Nanobody side chains at a charged surface of ThiS

The site on the sulfur carrier protein ThiS from Bacteroidota poses a problem of mixed chemistry. Acidic and basic side chains lie among polar loops and an exposed leucine, so a binder must accommodate both charges while replacing the hydrogen bonds that water supplies. All structures and binding outcomes here are predictions, with no measured affinities behind them.

Target sequence: MQAFDNTDTGEHITVHVNDQIHRVQSGYSVSDLIRQLSLEARQGIALAVNSDVIPLSDWNRTLLNDRDHILIIHATQGG

Starting nanobody sequence: EVQLVESGGGVVQPGGSLRLSCVASRIDYILGLVAWYRQTPGNQRDWLATIDDDGSTNYADSVKGRFTVSRDNAKNTVYLQMNSLRPEDTALYYCRDFDYDYWGQGTLVTVSS

Predicted complex (target, then binder):
């Protein structure tokens, strides 16, 4: 029953955020991803891309690539 | 306090060319990692091209071969050369400096006969 695949061919990549698949636009930075996830106001967020910790000051200029593995760690106490 | 300023937009026929420019509103701000985006009403901004401080470039597949991003560091200016324009290229075009997430207000490009 796979006669017609999707017709949406936009410029998107796939990343993994805490082992869940997300579709994001090509050209996105880490900051753009954080905004898409509605996390920009949260304190205590640490982030790694492919096991490299990305400090907050670098989020704006760290660009995402297809199949990147993003780990988001909430450093606040459990909730 | 720093805003980017795009210019060069206008009305052009299909197949035509335009060159957009991107500068900072303050002379003392040096453009860093810069990208171009475009947006049509009701849609998110679509990434087009990025140019790094050293001139390295990357392009969205939809514009590869038609658009060229470049920079003139002596003038602190980033350009987007758009060739072989099509009606679907009609949009508001933005530049963005990633270092401090500065954006411009956009310049309108209309491709119509």
């Amino acid at each position: 029953m796979q006669a017609f695949d999707n017709t949406d061919t936009g410029e998107h990549i796939t990343v993994h955020v805490n082992d869940q698949i997300h579709r994001v636009q090509s050209g996105y930075s880490v900051s753009d991803l954080i905004r898409q996830l509605s996390l920009e106001a949260r304190q205590g967020i640490a982030l790694a891309v492919n096991s490299d910790v990305i400090p907050l000051s670098d989020w704006n200029r760290t660009l995402l690539n297809d199949r990147d593995h993003i780990l988001i760690i909430h450093a606040t106490q459990g909730g | 306090e720093v805003q980017l300023v795009e210019s060069g937009g206008g009305v052009v026929q299909p197949g035509g060319s335009l060159r957009l420019s991107c500068v900072a509103s303050r002379i003392d701000y040096i453009l860093g990692l810069v990208a171009w985006y475009r947006q049509t009403p009701g849609n998110q901004r679509d990434w087009l091209a990025t140019i790094d401080d050293d001139g390295s470039t990357n392009y969205a597949d939809s514009v590869k071969g038609r658009f060229t991003v470049s920079r003139d560091n002596a003038k602190n200016t980033v350009y987007l050369q758009m060739n072989s324009l099509r009606p679907e290229d009609t949009a508001l075009y933005y530049c963005r400096d990633f270092d401090y997430d500065y954006w411009g207000q956009g310049t309108l490009v209309t491709v119509s006969s």

Numbering is sequential along each chain and follows no antibody scheme. Each mutant is compared with the template, the best design so far, which is initially the starting nanobody.

The first mutant combines D53E and N58R in CDR2, where neither original residue holds a steady contact with the target. Predicted affinity increases greatly, and this becomes the template. Binder E53 forms a salt bridge with target R61, while binder R58 lies against target L63 and hydrogen bonds to N65 and the L64 backbone. The pose shifts, bringing framework D46 onto target T9 and G10 and taking binder F98 off target N60 and R61. Longer side chains probably bridge gaps, though the two changes share the credit.

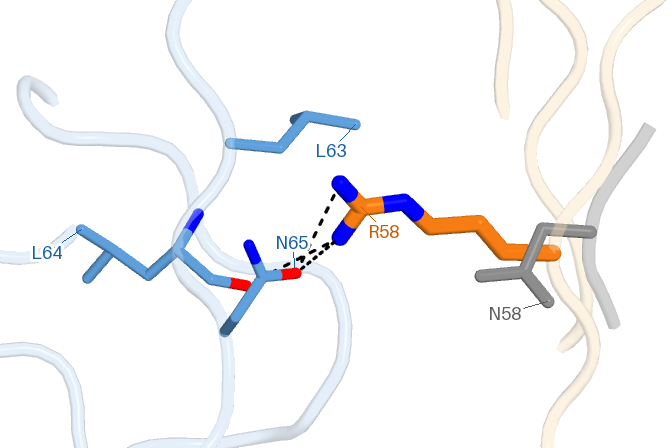
N58R beside target L63, L64 and N65, with the old side chain gray, the new one orange and target residues blue. The close-ups each come from a single predicted structure, whose polar contacts are dashed; the description keeps to bonds found in a majority of the models.

R58K replaces the arginine that now engages target L63, L64 and N65. The predicted effect is negative. Lysine only grazes N65, and binder S62 loses a hydrogen bond to target E11. Positive charge alone seems insufficient without arginine's broad, hydrogen-donating guanidinium group.

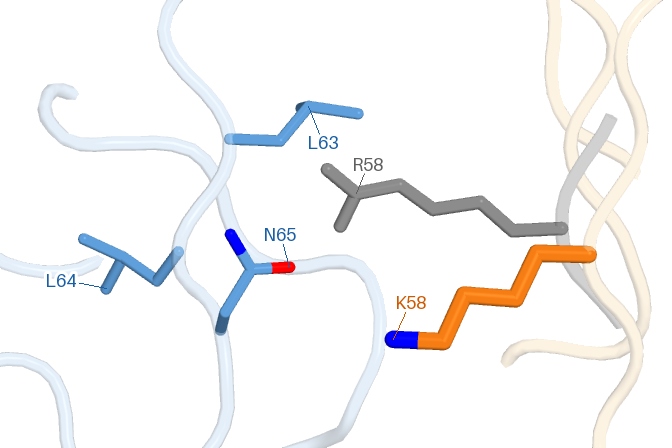
R58K with target L63, L64 and N65.

R58W changes the same arginine, together with D99E in CDR3, where the aspartate pairs with target R61 and hydrogen bonds through its backbone to N60. Predicted affinity decreases sharply. The mutant cannot be placed reliably on the target. A rigid indole may be unable to reproduce arginine's hydrogen bonds, but the glutamate may also contribute.

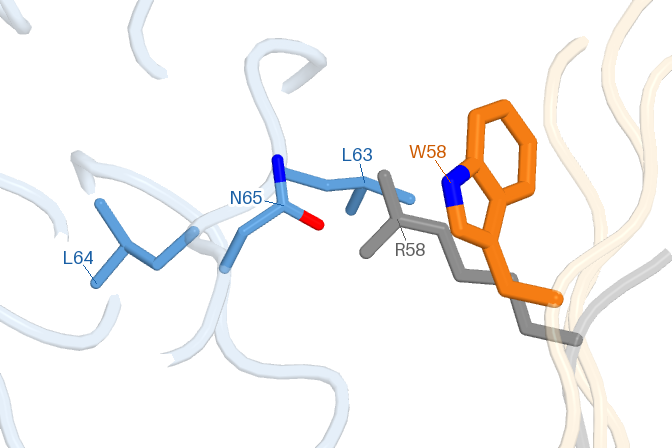
R58W with target L63, L64 and N65.

R96K and Y100F alter CDR3, where R96 forms a salt bridge with target D32, close to the like-charged R35, and Y100 brushes target N60. The pair is expected to hurt badly. No dependable binding geometry emerges. Since the tyrosine contributes little contact, a disturbed D32 pairing is the likelier cause, although neither change is tested alone.

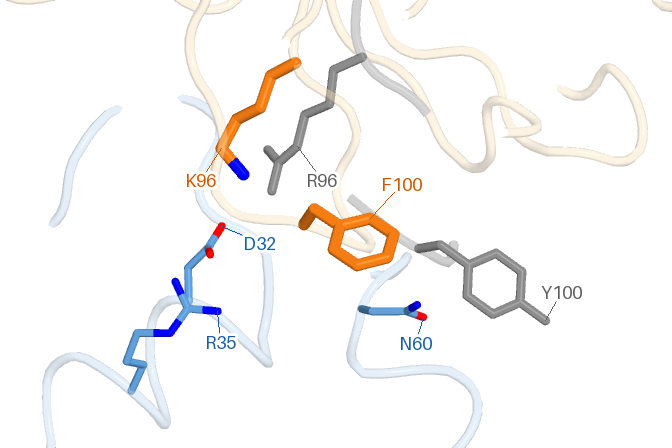
R96K and Y100F with target D32, R35 and N60.

D99Q and D101Y replace the CDR3 aspartates that pair with target R61 and R35, respectively. The predicted effect is strongly negative. The arrangement of the complex becomes uncertain, plausibly because neutral side chains leave both arginines without these charge partners.

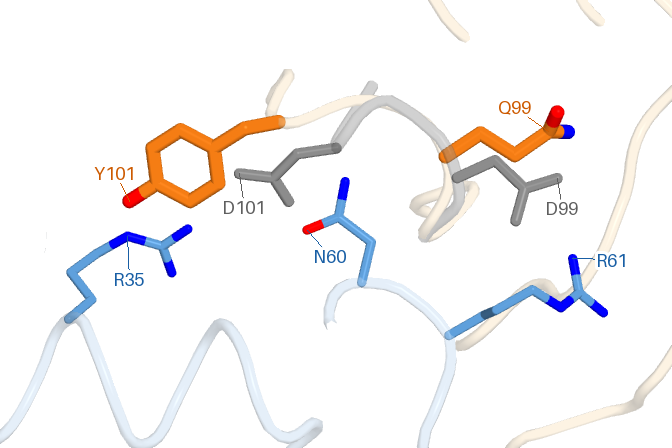
D101Y and D99Q near target R35, N60 and R61, with the mutant laid onto the template's pose.

D99T and D101L put a small polar residue and an aliphatic one in place of the same arginine-bound aspartates. Predicted affinity again decreases greatly, and the position of the nanobody is unresolved. Such different replacements giving the same result suggests that the lost charges matter, without showing which matters more.

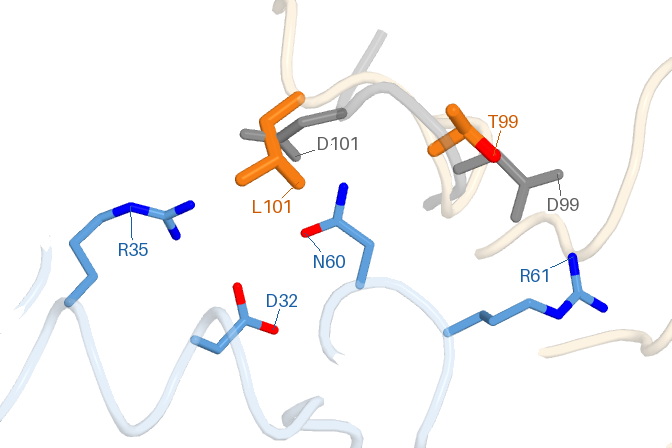
D101L and D99T near target D32, R35, N60 and R61, with the mutant laid onto the template's pose.

F98Y adds a hydroxyl to the CDR3 ring that rests against target S29 and L63. Predicted affinity increases, and the change joins D53E and N58R in the template. Tyrosine keeps the ring contacts and adds a hydrogen bond to the target G27 backbone, which probably explains the gain. Elsewhere, binder D61 settles against target E11 as binder S62 loses its hydrogen bonds to that residue.

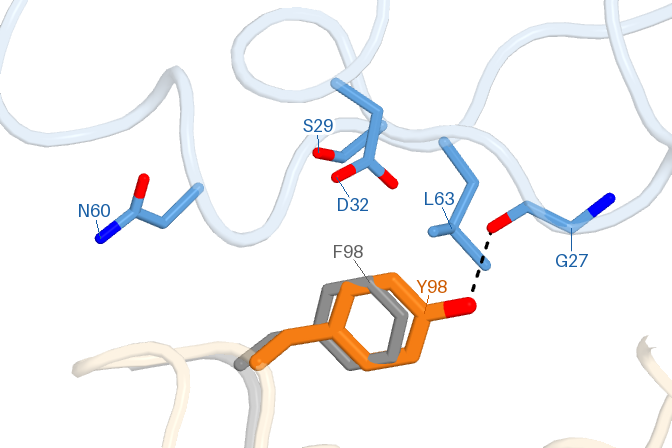
F98Y with target G27, S29, D32, N60 and L63.

L33I changes a CDR1 leucine touching target R61 and L63, while R96G removes the side chain paired with target D32. Together they are expected to hurt severely. The mutant has no well-defined placement. Glycine cannot form the salt bridge and may loosen CDR3, so the cost of isoleucine itself remains unknown.

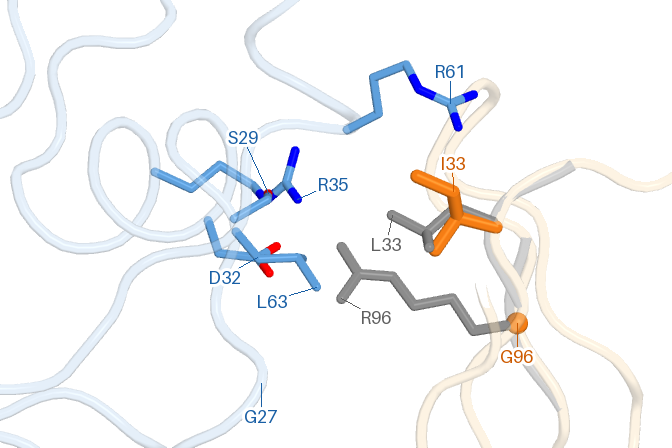
L33I and R96G near target G27, S29, D32, R35, R61 and L63, with the mutant laid onto the template's pose.

T50E and R58Y change CDR2, where T50 lightly touches target L63 and R58 spans L63, L64 and N65. A large decrease in affinity is predicted, with no trustworthy model of the complex. A carboxylate beside the leucine could be unfavorable, as could losing arginine's hydrogen bonds; the two are not separated.

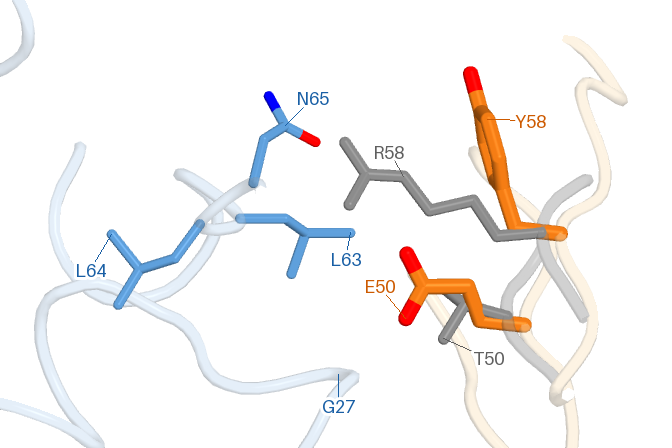
R58Y and T50E near target G27, L63, L64 and N65, with the mutant laid onto the template's pose.

Y98R replaces the tyrosine that contacts target S29 and L63 and bonds to the G27 backbone. The predicted effect is large and negative. The binding mode is left in doubt. A flexible, charged chain presumably substitutes poorly for a ring against leucine.

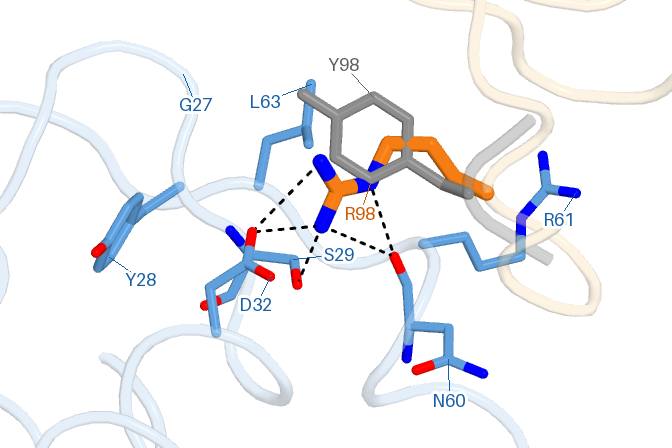
Y98R with target G27, Y28, S29, D32, N60, R61 and L63.

Y98S keeps a hydroxyl but removes that ring from S29 and L63. Predicted affinity decreases steeply. Serine makes only a marginal contact with target N60. Binder L33 leaves target L63 as binder T50 moves against it, and framework contacts with target D8 and E11 loosen. The hydroxyl apparently needs the ring to reach G27, and the ring may also support neighboring contacts.

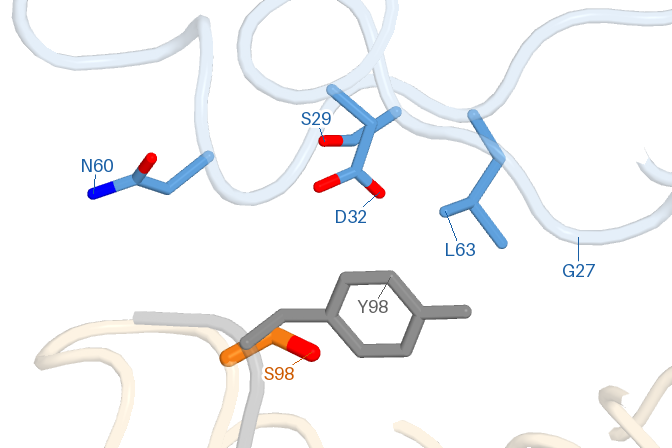
Y98S with target G27, S29, D32, N60 and L63.

L33Y enlarges the CDR1 residue lying against target R61 and L63. This is expected to hurt considerably. Tyrosine retains R61 but loses L63, suggesting that leucine's shape fits this hydrophobic spot better than a flat ring does.

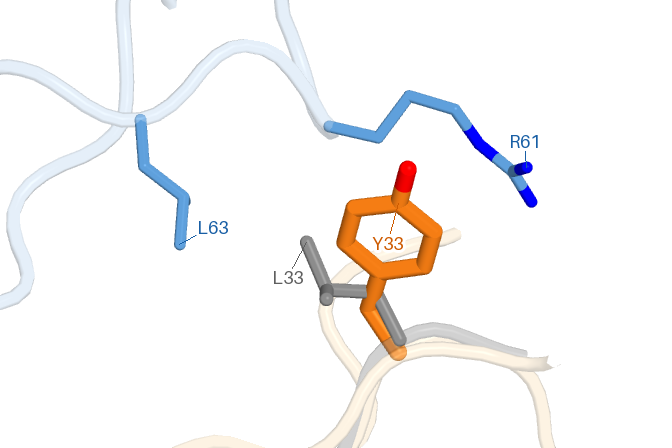
L33Y with target R61 and L63.

D99W places an indole where aspartate pairs with target R61 and makes a backbone hydrogen bond to N60. Predicted affinity decreases. The backbone bond survives and tryptophan lies against R61, but the salt bridge is gone. Binder D101 also loses its pairing with target R35, and binder D46 its bond to target T9. The added surface seems not to repay these polar losses.

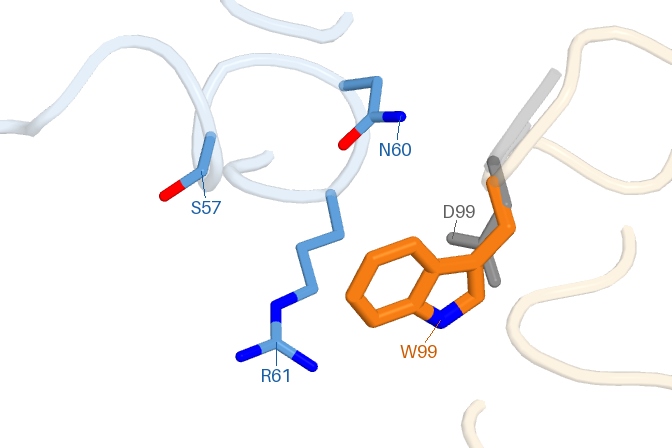
D99W with target S57, N60 and R61.

D99K reverses the charge facing target R61, and Y100W enlarges the residue that skims target N60. The predicted effect is negative. Lysine keeps only the backbone bond to N60, and tryptophan finds no lasting contact. Binder T50 gains contact with target L63, while framework contacts with target D8, E11 and Q25 are lost. Placing a cation near R61 is a plausible cause, though it is not isolated.

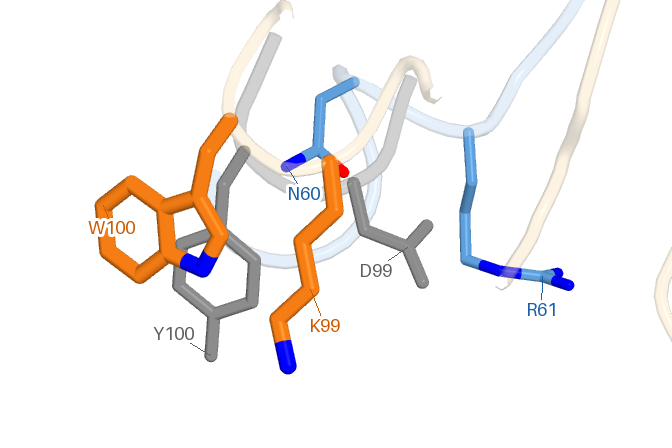
D99K and Y100W with target N60 and R61.

Y98F removes the hydroxyl bonded to target G27, and D99E lengthens the acid paired with target R61. The combination is expected to hurt. Phenylalanine still touches S29 and L63, and glutamate keeps the backbone bond to N60, but the G27 bond and the salt bridge disappear. Binder S62 regains its bonds to target E11. Reversing F98Y could explain the decrease by itself, although the lost pairing suggests that the acid's length matters too.

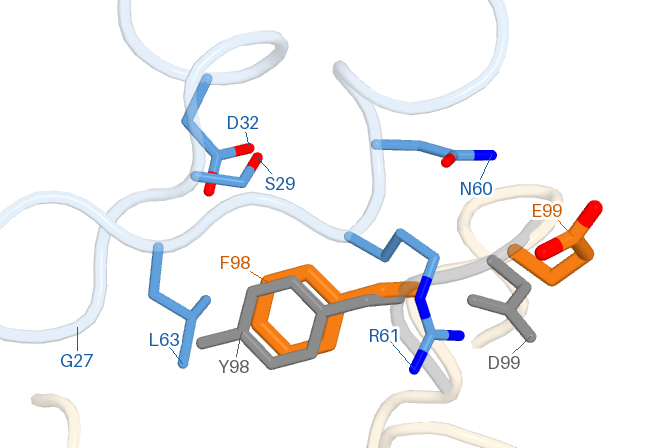
Y98F and D99E with target G27, S29, D32, N60, R61 and L63.

L33G and Y98D replace two residues flanking target L63, which also touch R61 and the G27/S29 loop, respectively. Predicted affinity decreases greatly. No convincing complex forms in the prediction, probably because the changes strip hydrophobic cover from L63 and put a charge nearby.

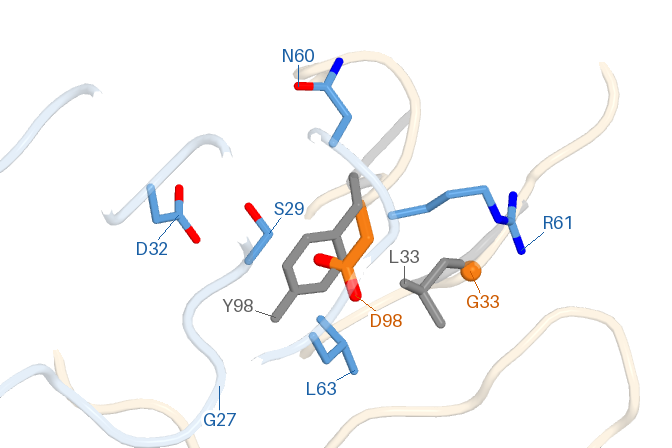
Y98D and L33G near target G27, S29, D32, N60, R61 and L63, with the mutant laid onto the template's pose.

The best design overall carries D53E, N58R and F98Y. Its predicted affinity is far higher than that of the starting nanobody, and its interface is modelled with confidence.

Final sequence: EVQLVESGGGVVQPGGSLRLSCVASRIDYILGLVAWYRQTPGNQRDWLATIDEDGSTRYADSVKGRFTVSRDNAKNTVYLQMNSLRPEDTALYYCRDYDYDYWGQGTLVTVSS

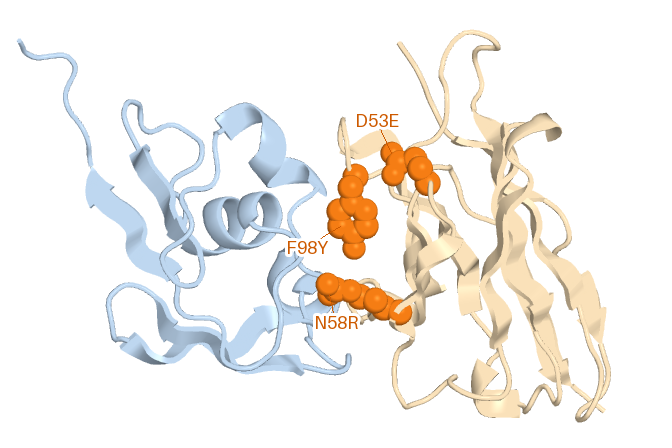
The whole final complex, with the target pale blue, the binder pale orange and side chains that differ from the start as orange spheres.

For this target, the predictions favor close cover of L63, surrounded by matched polar partners. On the binder, that means leucine at 33, tyrosine at 98 to reach the target's G27 backbone, and arginine at 58 to engage its L64 and N65. They favor keeping binder E53 and D99 opposite target R61, D101 opposite R35, and R96 opposite D32, although evidence for positions 53, 96 and 101 comes only from paired changes. Framework residues 42 to 47 extend the interface along target T7 to G10 and Q25 to G27, but their preferences are untested. The changes to avoid, by these predictions, are removing the ring at 98, placing tyrosine at 33, neutralizing or reversing the CDR3 acids, and assuming that a residue of the same charge will keep the same contacts.